# Side-chain changes in a nanobody designed against an SCP domain

Target, an SCP domain-containing protein from fabids (possibly one domain of it): MGFTRLYFPLSLFCFTGLVLTHVYAFPVRNPNQDFVDAHNAARAQVGVGPLSWNHTLAAYALKYANQQVTKNCEMEHSGGPYGENLAEGYGSMTGEEAVKFWLTEKQHYDYHSNSCVGDECLHYTQVVWRKSVHLGCARVKCHNGWMFVICSYYPPGNIEGQRPY

Starting nanobody (VHH): QVQLVESGGGLVQAGGSLRLSCAASGSTSSVIIMGWYRQAPGKQRELVAVINVLGKTNYADSVEGRSTISSDNAKNTVYLQLSSLKPEDTAVYYCNARRLLSRPDPEPYAYWGQGTQVTVSS

Here is the predicted structure of the unmutated complex.
Amino acid sequence: MGFTRLYFPLSLFCFTGLVLTHVYAFPVRNPNQDFVDAHNAARAQVGVGPLSWNHTLAAYALKYANQQVTKNCEMEHSGGPYGENLAEGYGSMTGEEAVKFWLTEKQHYDYHSNSCVGDECLHYTQVVWRKSVHLGCARVKCHNGWMFVICSYYPPGNIEGQRPY
Amino acid sequence: QVQLVESGGGLVQAGGSLRLSCAASGSTSSVIIMGWYRQAPGKQRELVAVINVLGKTNYADSVEGRSTISSDNAKNTVYLQLSSLKPEDTAVYYCNARRLLSRPDPEPYAYWGQGTQVTVSS
């Protein structure tokens, strides 16, 4: 839930009786919270506990994303020790949009067989992976106008033979 | 393996319209962005328009307001409607498909069609 609080100046000089409600800043949704909120909404739908933001993972994600700026946002996994989802979009891509991308795969996950049916589903299963409790993400704009998005997860999900939930 | 087949190119007079089509076949399951690029003689290939699986579209400035990208997911086909065509729109138009990868994959993350020629006469 995001909204902006406005401060209302209180003028005492004129005693006009104008009581402006304070203009105060409501917390503005930050880009990192978009990632967390979108993940946790999906996790709640399947009864999985929330992820929490982790600065070490976010720093890892940002460092890798910055490397991709000079590679025109080439979609290559980092090869690191974390679970990882990648996304790209031209011009713009919010954290919520990236997570929605990954969640399109939910329709291909068959819970009974614990398998992807008809299509890939591993972006979805990482989003909702119960044992993954930490999240860190980054978004960068590359020189070619594309956005590169990476989320890192710890403990990593998508372990062969295990269930997301 | 994703195969992309463009069609709909041709010769058109300035001010006219064309509708380009790109049909995707093969292993299309992980394709999440499709789009159109163009390359005029002596120029670099440039993005024209993209559409993703959520229906979000983006356009290069050079064609904004004169093009519309759309998709027919049942047919794995994307369309580029070009209108108010100008001689400078003359180019080979290429379809492009981009995949999301959840892990290392021996297949490319991006595929290209063979291109279709659009020629706009003055």

The site combines a helical face around target Phe101, a strand surface bearing Glu88, Tyr90 and Trp146, and loops that include Met75, His77, Asp119 and Glu120. The nanobody reaches it with all three CDRs and framework Leu47. Numbering is sequential along each chain, without an antibody scheme.

All structures and binding changes come from a model's predictions for each variant, and none is measured. Each variant is compared with the parent sequence, the best design up to that point. Changes always refer to nanobody residues.

## Helix, loop and strand contacts

Leu54Val in CDR2 is computed to be unfavorable. Leucine rests against Lys100 and Phe101 of the target helix, whereas valine only grazes Phe101 and Thr104. The shorter side chain probably cannot reach far enough to cover this surface.

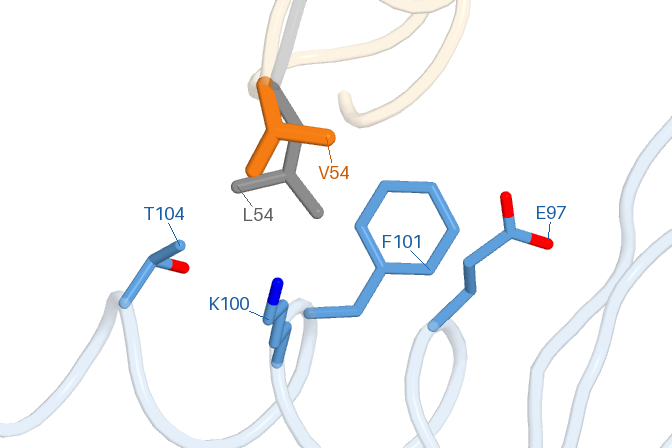
Leu54Val near target Glu97, Lys100, Phe101 and Thr104, with the old side chain gray, the new one orange and target residues blue. Only one of the repeated predictions is pictured each time, with dashes for its possible hydrogen bonds; only those that persist from model to model count as bonds in the text.

For Tyr109Leu in CDR3, the computed effect is roughly neutral, and tyrosine stays. Leucine gives up contact with target Glu74 but keeps Met75, while nanobody Arg103 gains contact with target Leu122. A nonpolar group beside the methionine appears sufficient here.

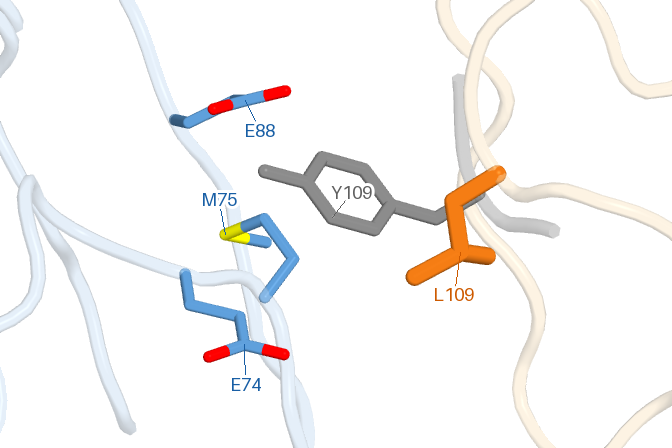
Tyr109Leu near target Glu74, Met75 and Glu88.

Together, Asn58Phe in CDR2 and Arg98Phe in CDR3 are computed to be strongly unfavorable. In the parent, Asn58 lies against target Tyr90 and hydrogen bonds to its backbone, while Arg98 contacts target Trp146 and forms a salt bridge with Glu88. Phenylalanine can supply neither polar interaction. The model finds no reliable binding geometry, and the two changes cannot be judged separately.

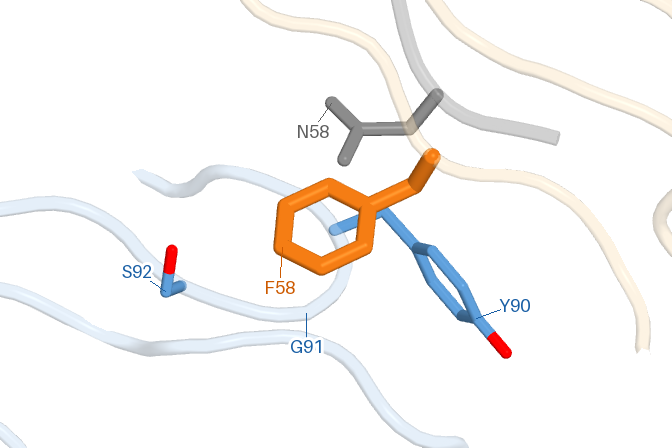
Asn58Phe near target Tyr90, Gly91 and Ser92.

## The surface around the acidic loop

Pairing Ser29Met in CDR1 with Arg99Thr in CDR3 is computed to be favorable, and this variant becomes the parent sequence. Position 29 trades a hydrogen bond to target Asp119 for contact with His108. Position 99 loses its salt bridge to target Glu120 and makes no persistent contact as threonine. Elsewhere, nanobody Ile33 and Leu54 gain contacts with target Phe101 and Glu97, respectively. The binder may sit better against the helix, but this variant alone cannot credit either change.

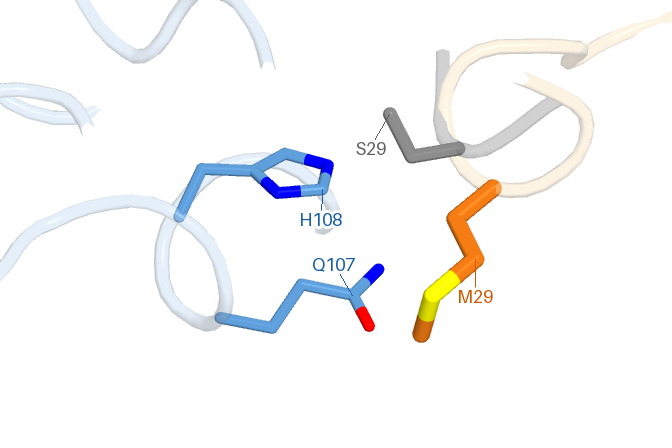
Ser29Met near target Gln107 and His108, with the previous binder superimposed on the new pose.

Ile32Trp in CDR1, combined with Arg98Tyr, is computed to be strongly unfavorable, leaving the model unable to place the nanobody with confidence. Tryptophan may be too large for the space Ile32 occupies beside target Phe101, and tyrosine cannot pair charges with Glu88. Both variants that replace Arg98 lose a defined pose, although each carries a second change.

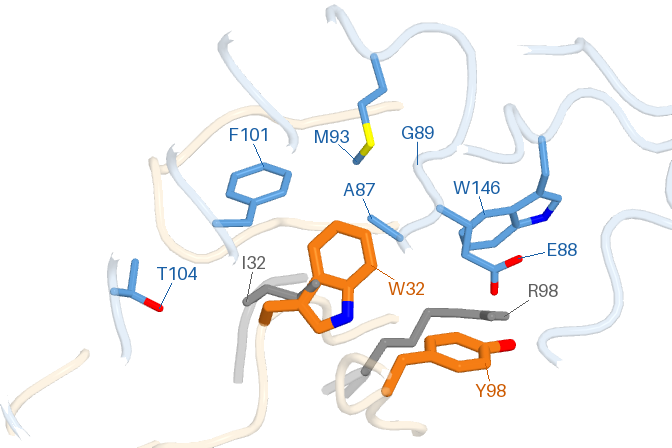
Ile32Trp and Arg98Tyr near target Glu88, Phe101, Thr104 and Trp146.

The CDR3 pair Leu100His and Ser102Lys is computed to be highly unfavorable. Histidine keeps leucine's contacts with target Phe101, Trp102, Glu105 and His123, adding hydrogen bonds to Thr104 and the Phe101 backbone. Lysine forms a salt bridge with target Asp119 and touches Glu120, where serine made little contact. However, nanobody Ile32 and Ile33 lose target Phe101, and Leu54 loses Glu97. The added polar interactions may come at the expense of a close fit along the helix.

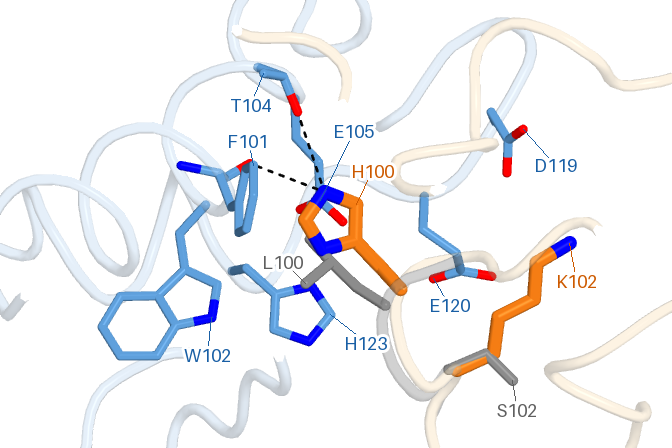
Leu100His and Ser102Lys near target Phe101, Thr104, Asp119, Glu120 and His123.

The reversion Met29Ser is computed to be favorable and is carried forward. Position 29 leaves target His108 and recovers its hydrogen bond to Asp119, while nanobody Val53 gains contact with target Thr104. The parent sequence now differs from the start only by Arg99Thr, which isolates that change as beneficial in the model. The lost salt bridge does not explain why; an indirect effect on CDR3 is possible.

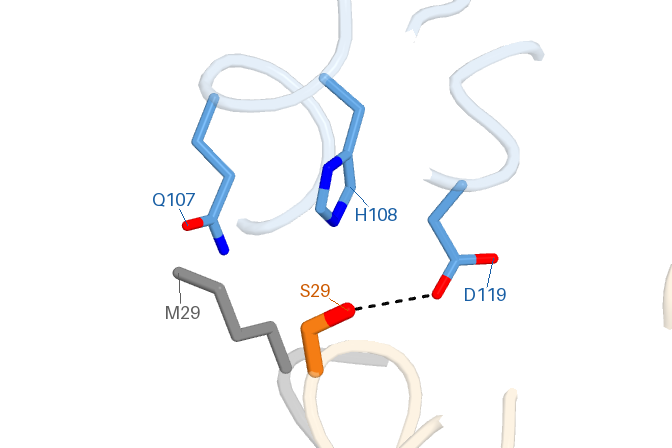
Met29Ser near target Gln107, His108 and Asp119.

## CDR2 and the far end of CDR3

With Tyr59Arg in CDR2 and Tyr109Phe in CDR3, the computed effect is strongly unfavorable. Position 59 only brushes target Tyr90 with either side chain. Phe109 still touches target Met75 but lacks the hydroxyl that bonds to its backbone in this parent, and nanobody Val53 loses target Thr104. Because leucine was tolerated at 109 in the starting design, the missing hydroxyl is an uncertain explanation, and Tyr59Arg may contribute.

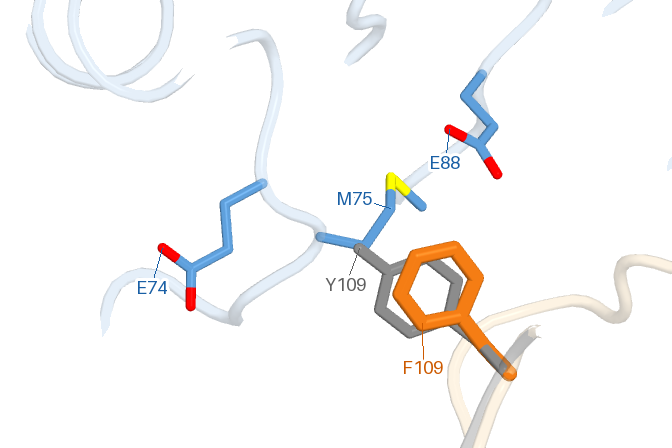
Tyr109Phe near target Glu74, Met75 and Glu88.

Leu54Val, repeated in the current parent sequence, is computed to be strongly unfavorable. Leucine now spans target Glu97, Lys100 and Phe101, and valine holds none of them steadily. Nanobody Ile33 also loses target Glu88. Both tests suggest that this position needs leucine's reach.

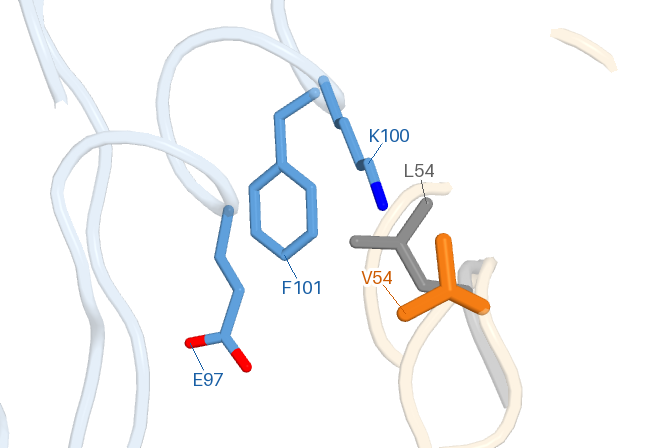
Leu54Val near target Glu97, Lys100 and Phe101.

Combining Arg103Trp and Tyr109Arg in CDR3 is computed to be very unfavorable, and no dependable complex emerges. In the parent, Arg103 lies against target His77 and hydrogen bonds to the Glu84 backbone. The variant puts a bulky ring there and a charge beside target Met75, and either could disturb the fit.

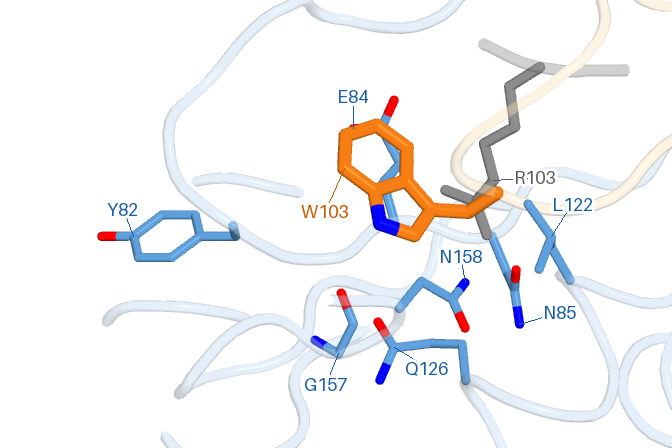
Arg103Trp, with the variant superimposed on the parent's pose, near target Tyr82, Glu84, Leu122 and Asn158.

On its own, Tyr109Arg is computed to be strongly unfavorable. Arginine keeps neither the side-chain contact nor the backbone hydrogen bond with target Met75, and nanobody Val53 loses target Thr104. Despite nearby glutamates, this spot seems to prefer a nonpolar partner. This change could account for the preceding result, leaving the effect of Trp103 unresolved.

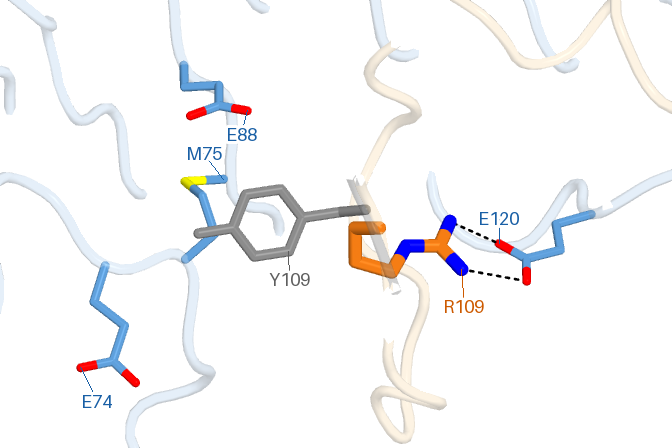
Tyr109Arg near target Glu74, Met75, Glu88 and Glu120.

Ala110Asn in CDR3 is computed to be about neutral and is not retained. Neither side chain engages the target consistently. Nanobody Leu100 loses contact with target Glu105, at no evident cost.

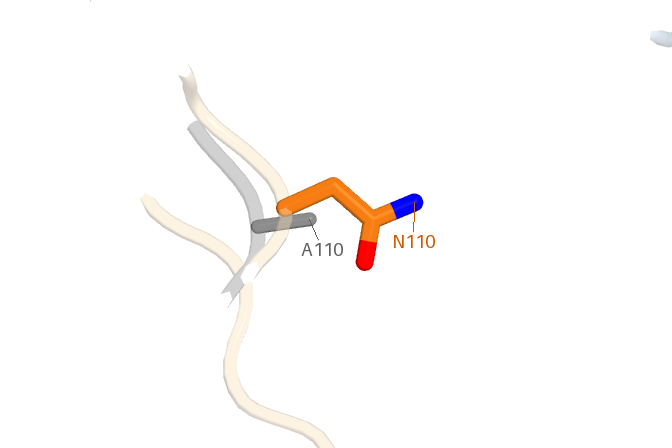
Ala110Asn, with no target residue close enough to be drawn.

Arg103Gln likewise makes little computed difference, so arginine remains. Glutamine preserves the contact with target His77 but drops the hydrogen bond to the Glu84 backbone. Neither that bond nor the positive charge appears essential.

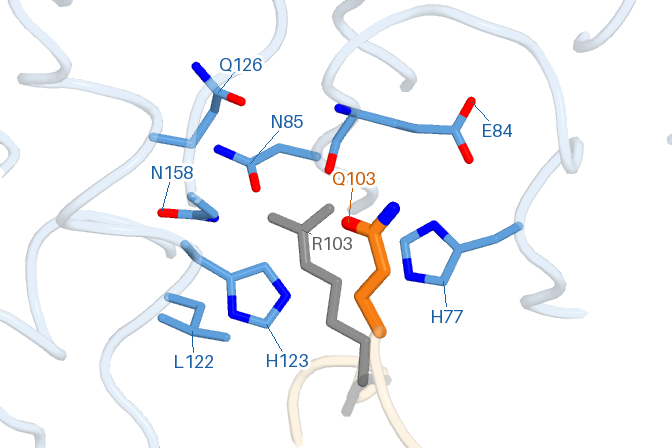
Arg103Gln near target His77, Glu84, Leu122 and His123.

## The strand surface and the CDR3 tip

Asn58Tyr is computed to be strongly unfavorable. The ring contacts target Tyr90 and Gly91, but the hydrogen bond to the Tyr90 backbone disappears. Nanobody Val53 and Arg103 also lose target Thr104 and His77, respectively. A compact amide probably suits this backbone better than a ring, consistent with the earlier variant containing Phe58.

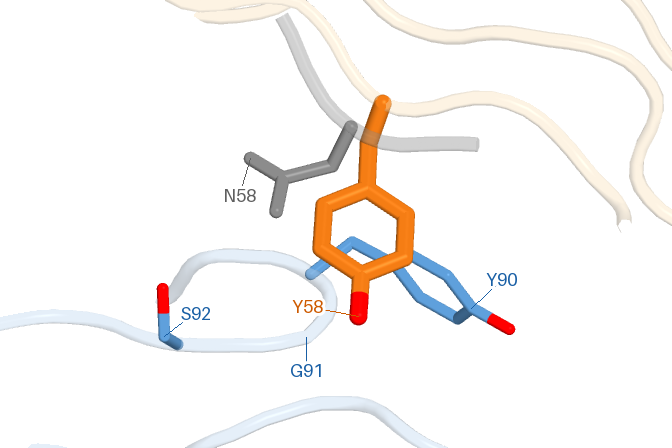
Asn58Tyr near target Tyr90, Gly91 and Ser92.

The computed effect of Val50Glu in CDR2 is also strongly unfavorable, with no trustworthy placement of the nanobody. Valine sits against target Tyr90 and Trp146. Burying a carboxylate against these aromatic rings would probably cost hydration without providing a charge partner.

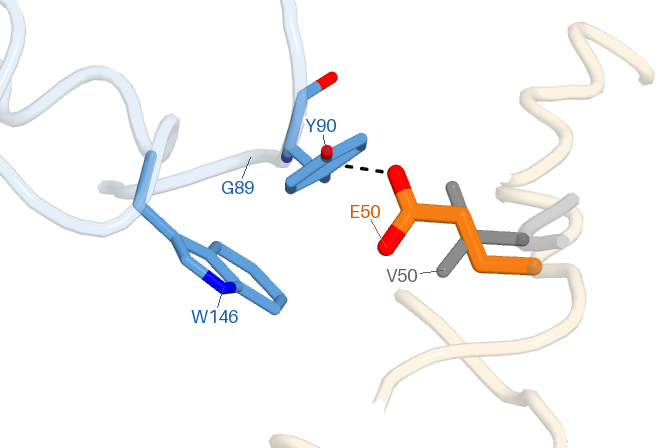
Val50Glu near target Gly89, Tyr90 and Trp146.

Pro104Tyr in CDR3 is computed to be favorable and enters the parent sequence. Proline makes no lasting contact, whereas tyrosine reaches target Leu122. Nanobody Ser102 gains a hydrogen bond to target Glu120, while Ser29 loses its bond to Asp119. The ring plausibly helps by covering the nonpolar leucine, and removing proline may also let the loop adjust.

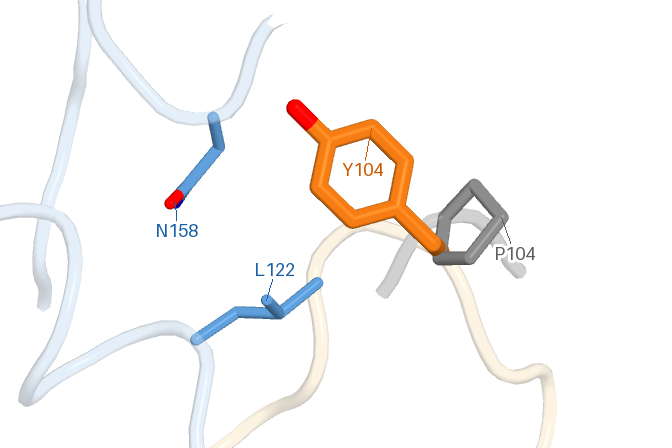
Pro104Tyr near target Leu122 and Asn158.

## The resulting interface

The best design carries Arg99Thr and Pro104Tyr. It is computed to be much more favorable than the start, and its interface is predicted with confidence.

Final nanobody: QVQLVESGGGLVQAGGSLRLSCAASGSTSSVIIMGWYRQAPGKQRELVAVINVLGKTNYADSVEGRSTISSDNAKNTVYLQLSSLKPEDTAVYYCNARTLLSRYDPEPYAYWGQGTQVTVSS

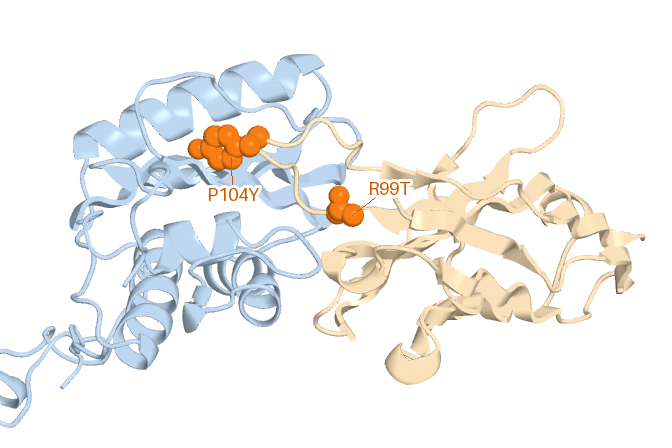
The final complex, with the target pale blue, the nanobody pale orange and side chains that differ from the start as orange spheres.

The predictions favor nonpolar coverage of the target's aromatic residues. Nanobody Ile32, Ile33, Val53, Leu54 and Leu100 gather around target Phe101, with leucine preferred over valine at 54. Nanobody Leu47 and Val50 cover target Tyr90 and Trp146. In CDR3, tyrosine at 104 suits target Leu122, and tyrosine at 109 suits Met75, with leucine tolerated there in the starting design.

Among polar contacts, the predictions favor Asn58 against the target Tyr90 backbone and, less certainly, Arg98 against Glu88. Nanobody Lys56 also bonds to target Ser92 and Glu97, and the Leu101 backbone to His77 and His123, though neither position was varied. Position 103 accepts glutamine, and 110 accepts asparagine.

The changes to avoid are glutamate at 50, arginine at 109, a ring at 58 and shortening at 54. Salt bridges to the target's Asp119–Glu120 loop are a poor guide to predicted binding: threonine is favored over arginine at 99, and the variant that gains a bridge through Lys102 fares much worse overall.